# Side-chain preferences of a nanobody directed at a response regulator receiver protein

## The sequences and the site

The target, a response regulator receiver protein from Pseudomonadota: MKLKTVLIIDDSKASQHLTKYAIEFFDPTIKVLQVYDGKEALELLATLETQPDLIFLDINMPAMNGHEFLDAFSQKGYKSSVVIMLTSSDQEKDKQRSMSFDCVKKYIIKPLEQAHLQEITESYADWSASLNTPSDDS

The starting nanobody (VHH): QVQLAESGGGLVQPGGSLRLSCSASGGWDELLLMGWYRQAPGKQRELVASILLYRSSYTNYADSVKGRFTISRDNVEKRVYLEMNNLKPEDTAVYYCNAYDLYDEYWGQGTQVTVSS

Predicted complex (target, then binder):
């Protein structure tokens, strides 16, 4: 399974640049989309005909933080995007809250590394399939 | 605070060579990416070359300089270099060193490169 389009949601210019660089080094054929807060992200997603395969999401952003984005994103029923947290927060409460969303499959402390991308590509097919299977257990 | 200082610019004839150096002080170990940008009069600043610092030396080049320019790093001297060969008049610009750590972007003051007969 190959990642075609990745969305980065992060308010930091430096983090955005570094994350894009890591993805392009890993696989230069991946299309990288970038938005700088949660509201901008929801607006972009509403206009796209094809949803991104993967979303890297920061928590600490102005206007709409990463957890507020996850609340809204989950309510809209997007089924084709795997979310990976990519954040400077090492707090367990942030990780537990993030991982409580079914779409969130991994929590990464910045910066994004090649080993992370390798694991993501190896797991993506299973993660993506799990988003399209109705849950009958909680 | 990271401070970047460029050196090695100058006047050179077409076909000549120059080596730019960028030293980083006050935070080298925190830098994740360094590179060179250039700006010709009346034009936007454009990427020339970049090099990843926190793992394997992945490099990226603008199409206009591929095969002529080489970016490299020296972790002991805390420097990044740009070797410029087969220089052309269109390479004339102020060259800026650029760096990123996890939180911030840094710029040097620039060094002039002039390619003229």

The site comprised a helical face of the target, running from Ala14 to Phe25, and a neighbouring stretch from Lys110 to Gln114, mostly loop. Residues are numbered sequentially along each chain, not by an antibody scheme. All structures and outcomes were computational predictions, and no binding was measured. Each mutant was built on, and compared with, the best design so far, termed the template.

## The CDR1 and CDR3 contacts

The first mutation, L32I, altered a CDR1 leucine that packed against target Leu18 and Pro111. With it, the binder was predicted to bind far more loosely, and no reliable pose emerged. Isoleucine is equally hydrophobic but branches nearer the backbone, so shape probably mattered where this residue bridged helix and loop.

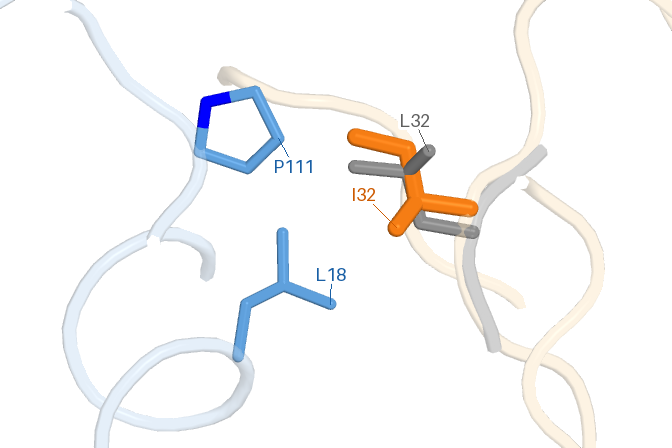
The L32I site with target Leu18 and Pro111, showing the old side chain in gray, the new one in orange and target residues in blue. Here and below, any dashes link polar atoms that lie close in one sampled model; the description keeps to bonds found in a majority of the models.

E105G removed a CDR3 glutamate that had no consistent contact with the target. The likely result was no change in binding. The glycine only grazed target Ala14, suggesting that the position contributed little, and the starting design remained the template.

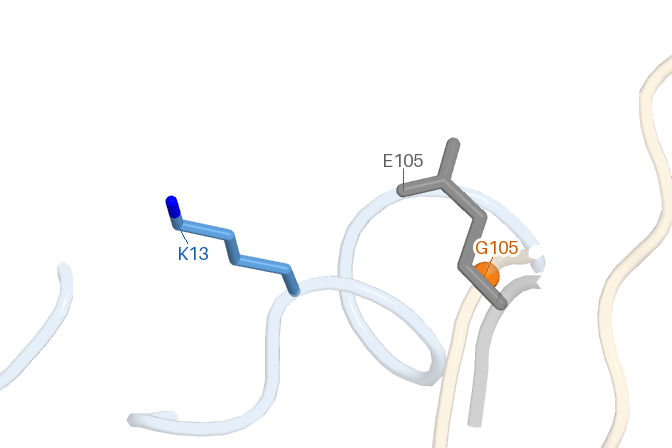
E105G, shown with target Lys13.

Y100L replaced the CDR3 tyrosine that lay against Ala14, His17 and Leu18 of the target helix. This mutant was likely a much poorer binder than the template and could not be placed with confidence. In this setting, leucine may have covered too little of the surface spanned by the aromatic ring.

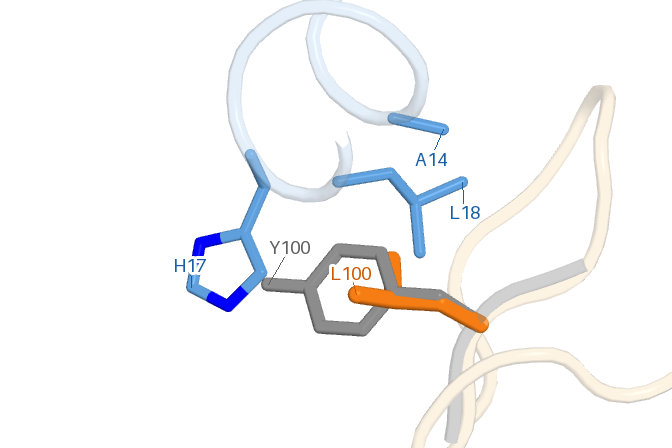
Y100L overlaid on the template's pose, with target Ala14, His17 and Leu18.

## CDR2 beside target Tyr21 and Phe25

Y58G deleted a CDR2 side chain that packed against target Phe25. The mutant was predicted to be a stronger binder than the template. Gly58 formed a backbone hydrogen bond to target Tyr21, and removing the bulky ring may have let the main chain approach closely enough to make it. Y58G became the template.

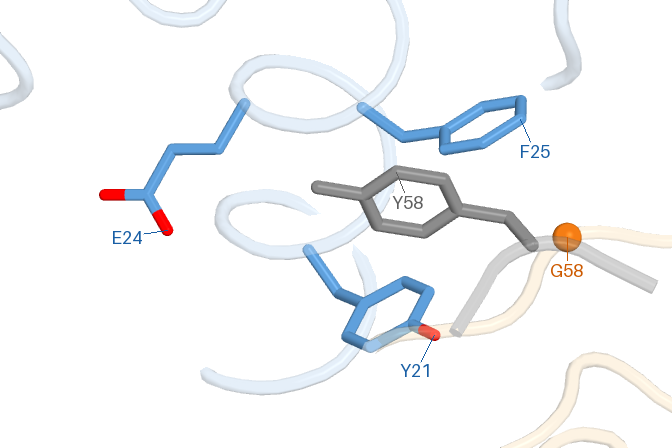
Y58G, shown with target Tyr21, Glu24 and Phe25.

S50V changed a CDR2 serine that both hydrogen-bonded to and packed against target Tyr21. The computed outcome was a loss of binding. Val50 retained the packing but had no hydroxyl for the hydrogen bond, and binder Leu52, Gly58 and Asn60 also lost their hold on Tyr21. New contacts with target His17 and Lys13 apparently did not compensate. The serine seemed to organize the binder around Tyr21, and it was retained.

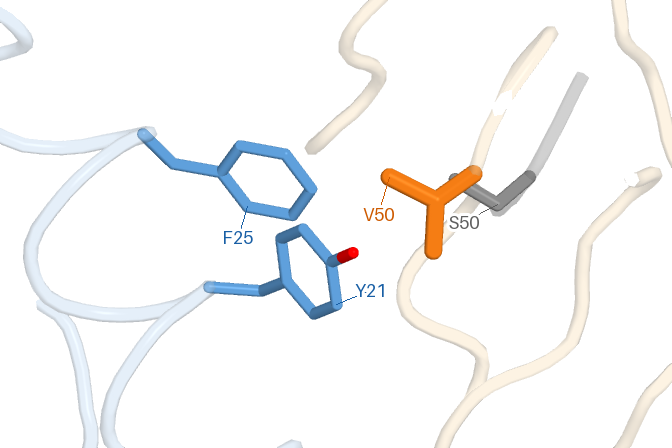
S50V, shown with target Tyr21 and Phe25.

## CDR3 on the helix, and the adjacent loops

Y100V put a small branched residue in place of the tyrosine contacting target Ala14, His17 and Leu18. The binder was then expected to bind much more loosely, and its position on the target was uncertain. Valine reaches less far than leucine and presumably left this template's helix contact underfilled.

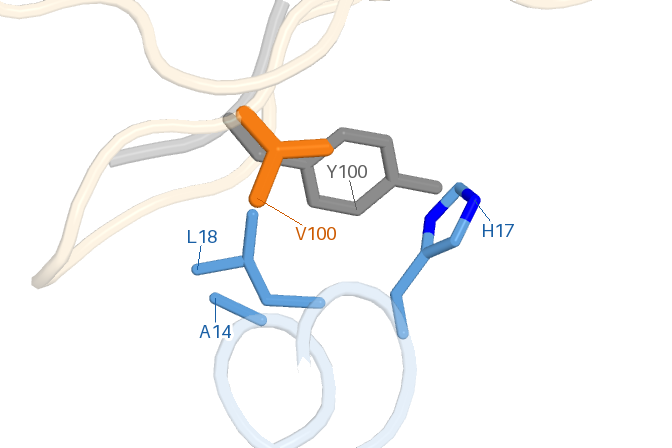
Y100V, shown with target Ala14, His17 and Leu18.

S57D/Y100L/D101N combined replacement of that tyrosine with two peripheral mutations. Binder Ser57 had only brushed target Phe25, and binder Asp101 had lightly touched Ala14 and Leu18. Far worse binding was the likely result, with no dependable pose. Loss of the ring was a plausible cause, although the new charge at position 57 could also have contributed.

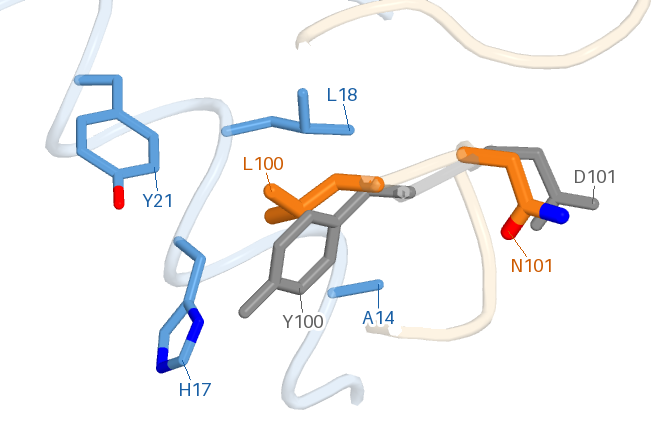
The Y100L/D101N portion of the mutant, with target Ala14, His17, Leu18 and Tyr21.

Y100L was next examined alone on the Gly58 template, where the tyrosine still lay against target Ala14, His17 and Leu18. It was again likely a much poorer binder than its template, and no convincing complex formed. The predicted gain from Gly58 was evidently insufficient to offset this mutation.

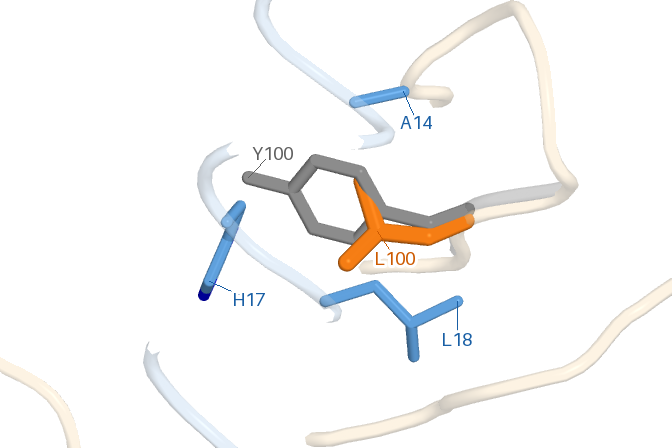
Y100L, shown with target Ala14, His17 and Leu18.

L33I/Y54L/D101E touched all three CDRs. Binder Leu33 had packed against target Leu18 and Tyr21, while Asp101 had only grazed the helix. Binder Tyr54 had rested on target Pro111 and Glu113 and hydrogen-bonded to the Leu112 backbone. The mutant was predicted to be a far weaker binder and lacked a trustworthy pose. Leucine has no counterpart to the tyrosine hydroxyl, but the effect could not be assigned to any one mutation.

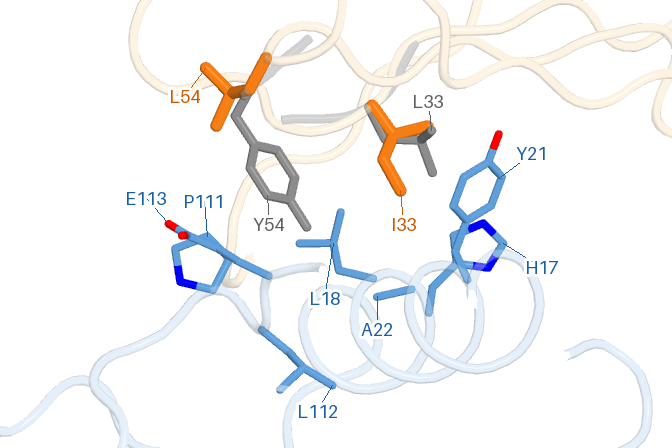
The L33I/Y54L portion overlaid on the template's pose, with target residues including Leu18, Tyr21, Pro111, Leu112 and Glu113.

Y100E introduced a carboxylate where the tyrosine ring met target Ala14, His17 and Leu18. The computed outcome was a large loss of binding, with the docking left unresolved. Besides losing the ring's packing, the mutant may have paid a cost for bringing a charge against a largely nonpolar patch.

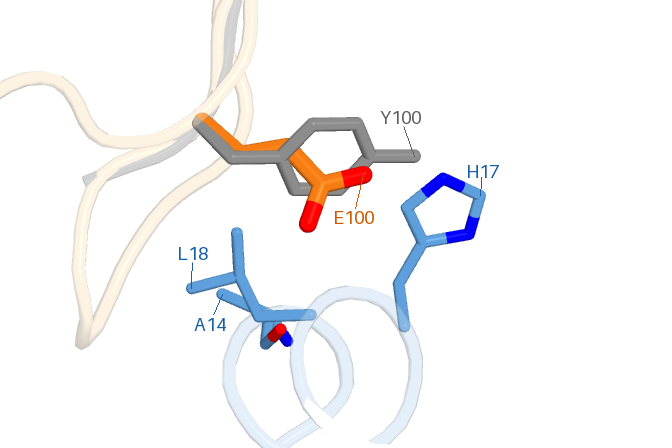
Y100E overlaid on the template's pose, with target Ala14, His17 and Leu18.

G58T/D101Y/Y103R restored a side chain at the glycine whose backbone bonded to target Tyr21. It also changed binder Asp101, which skimmed Ala14 and Leu18, and binder Tyr103, which skimmed Ser12, Ala14 and Ser88. With these mutations the binder was predicted to bind far more loosely, and no credible pose was obtained. Threonine might have obstructed the backbone approach, or the new CDR3 residues might have fitted poorly; the mutant did not separate these possibilities.

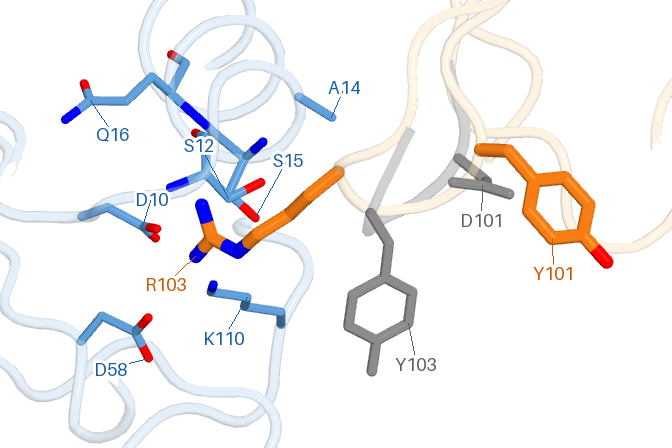
The D101Y/Y103R portion overlaid on the template's pose, with target residues including Ser12, Ala14, Ser15 and Lys110.

L52F/S57M/Y100Q enlarged binder Leu52, which packed on target Tyr21, and Ser57, which lay at the edge of target Phe25. It also exchanged the helix-contacting Tyr100 for glutamine. Binding was likely much worse, and the binder could not be reliably positioned. Crowding near Tyr21 and reduced packing on the helix were both possible explanations.

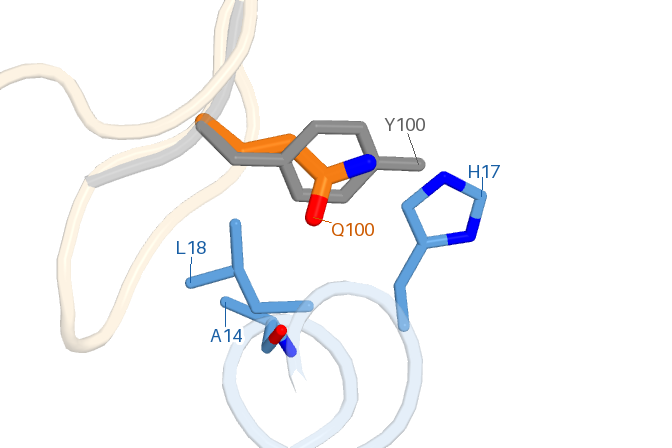
The Y100Q portion of the mutant, with target Ala14, His17 and Leu18.

Y54I/S57W/Y100Q removed the binder tyrosines that contacted the target's Pro111–Glu113 loop and its helix, and placed tryptophan at the serine bordering target Phe25. This was likely a far poorer binder than the template, again without a well-defined pose. Both parts of the site may have been weakened together, although the individual contributions remained unknown.

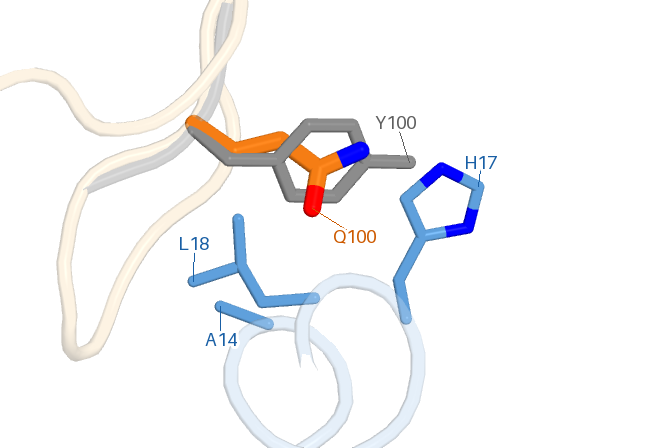
Y100Q from this triple mutant, with target Ala14, His17 and Leu18.

L33I, made alone, altered the CDR1 leucine lying against target Leu18 and Tyr21. The mutant was predicted to be a much weaker binder and yielded no reliable complex. As at position 32, branching near the backbone probably spoiled the fit. This mutation alone could therefore have accounted for the result with L33I/Y54L/D101E. The template remained the Y58G design.

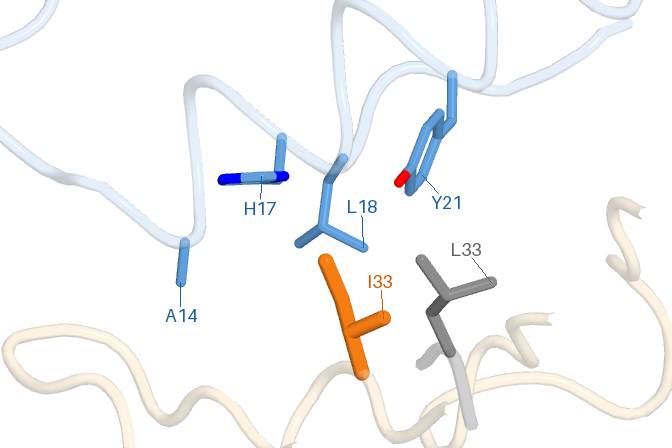
L33I, shown with target Ala14, His17, Leu18 and Tyr21.

## CDR2 and CDR3 around target Lys110–Gln114

R55E/Y100L/D101N reversed the charge of a CDR2 arginine that packed against target Glu113 and formed a salt bridge with it. It also replaced binder Tyr100, on Ala14, His17 and Leu18, and binder Asp101, at the margin of that patch. The computed outcome was a large improvement in binding, and the mutant became the template.

Glu55 packed against target Gln114 and hydrogen-bonded to its backbone. Leu100 contacted only His17, and Asn101 grazed Ala14. Elsewhere, binder Leu33 shifted from target Leu18 to His17, Tyr54 gained packing on Leu18, and Ser50 added a backbone hydrogen bond to Tyr21. Because Y100L had been unfavourable alone and in S57D/Y100L/D101N, Glu55 may have supported a slightly different seating that no longer needed the ring. R55E was not examined alone, however, so the gain belonged to the combination.

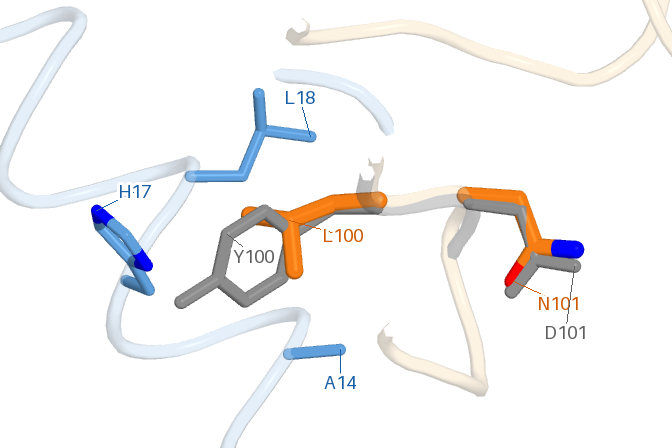
The Y100L/D101N portion of the mutant, with target Ala14, His17 and Leu18.

E55N substituted a shorter, neutral residue for the glutamate that packed on target Gln114 and bonded to its backbone. The binder was then predicted to bind far more loosely. Asn55 made no persistent contact, and the recently gained contacts of binder Leu33, Ser50 and Tyr54 disappeared, while Leu33 and Leu100 settled onto target Leu18. This supported the inference that glutamate's reach and charge held the altered seating, a carboxylate being a good acceptor for a backbone amide. Glu55 was kept.

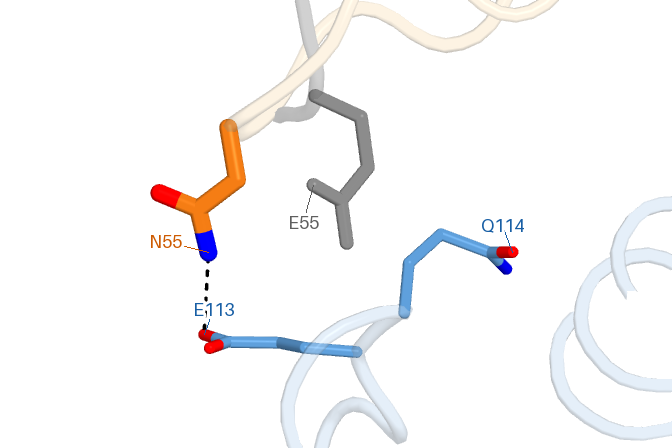
E55N, shown with target Glu113 and Gln114.

L102W enlarged the CDR3 leucine that packed against target Lys110 and Pro111 and made backbone hydrogen bonds to target Ser12 and Ser15. Much worse binding was the likely result. Trp102 kept the packing and reached target Leu18, and binder Leu100 gained contact with Ala14. However, the hydrogen bonds were lost, as was binder Leu32's contact with Pro111. The indole probably pushed the loop out of position, and the mutation was not retained.

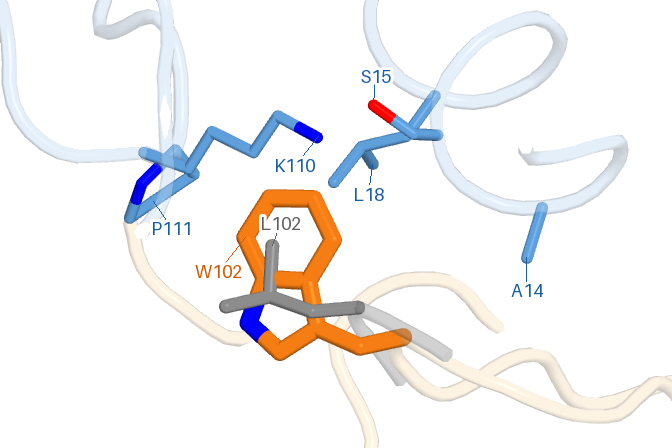
L102W, shown with target Ala14, Ser15, Leu18, Lys110 and Pro111.

## The assembled interface

The best design overall carried R55E/Y58G/Y100L/D101N. It had a confidently modelled interface and was predicted to bind far better than the starting nanobody.

Its sequence was: QVQLAESGGGLVQPGGSLRLSCSASGGWDELLLMGWYRQAPGKQRELVASILLYESSGTNYADSVKGRFTISRDNVEKRVYLEMNNLKPEDTAVYYCNALNLYDEYWGQGTQVTVSS

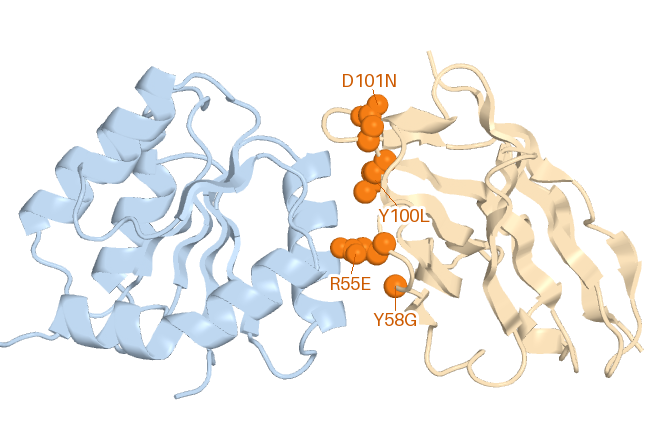
The final complex, with the target in pale blue, the binder in pale orange and the side chains that differ from the start as orange spheres.

## What the target wants from a binder

Around target Tyr21, the predictions favoured small residues and close hydrogen bonding: serine at binder position 50 and glycine at 58, supported by packing from Leu52 and framework Asn60. Across the helix and target Pro111, they favoured leucine at binder positions 32, 33 and 102, with the backbone of 102 able to reach target Ser12 and Ser15. Binder Tyr54 linked target Leu18 to the Pro111–Glu113 loop, although it was never mutated alone.

Binder positions 55 and 100 appeared to be coupled. With Arg55, every mutant lacking Tyr100 was predicted to bind far worse, yet the best design paired Leu100 with Asn101 and a Glu55 that reached the backbone of target Gln114. Position 105 tolerated loss of its side chain.

The predictions argued against isoleucine at binder positions 32 and 33, valine at 50, asparagine in place of Glu55, tryptophan at 102, and replacing Tyr100 on its own. Overall, they favoured precise shape and hydrogen bonds involving the main chain over added hydrophobic bulk.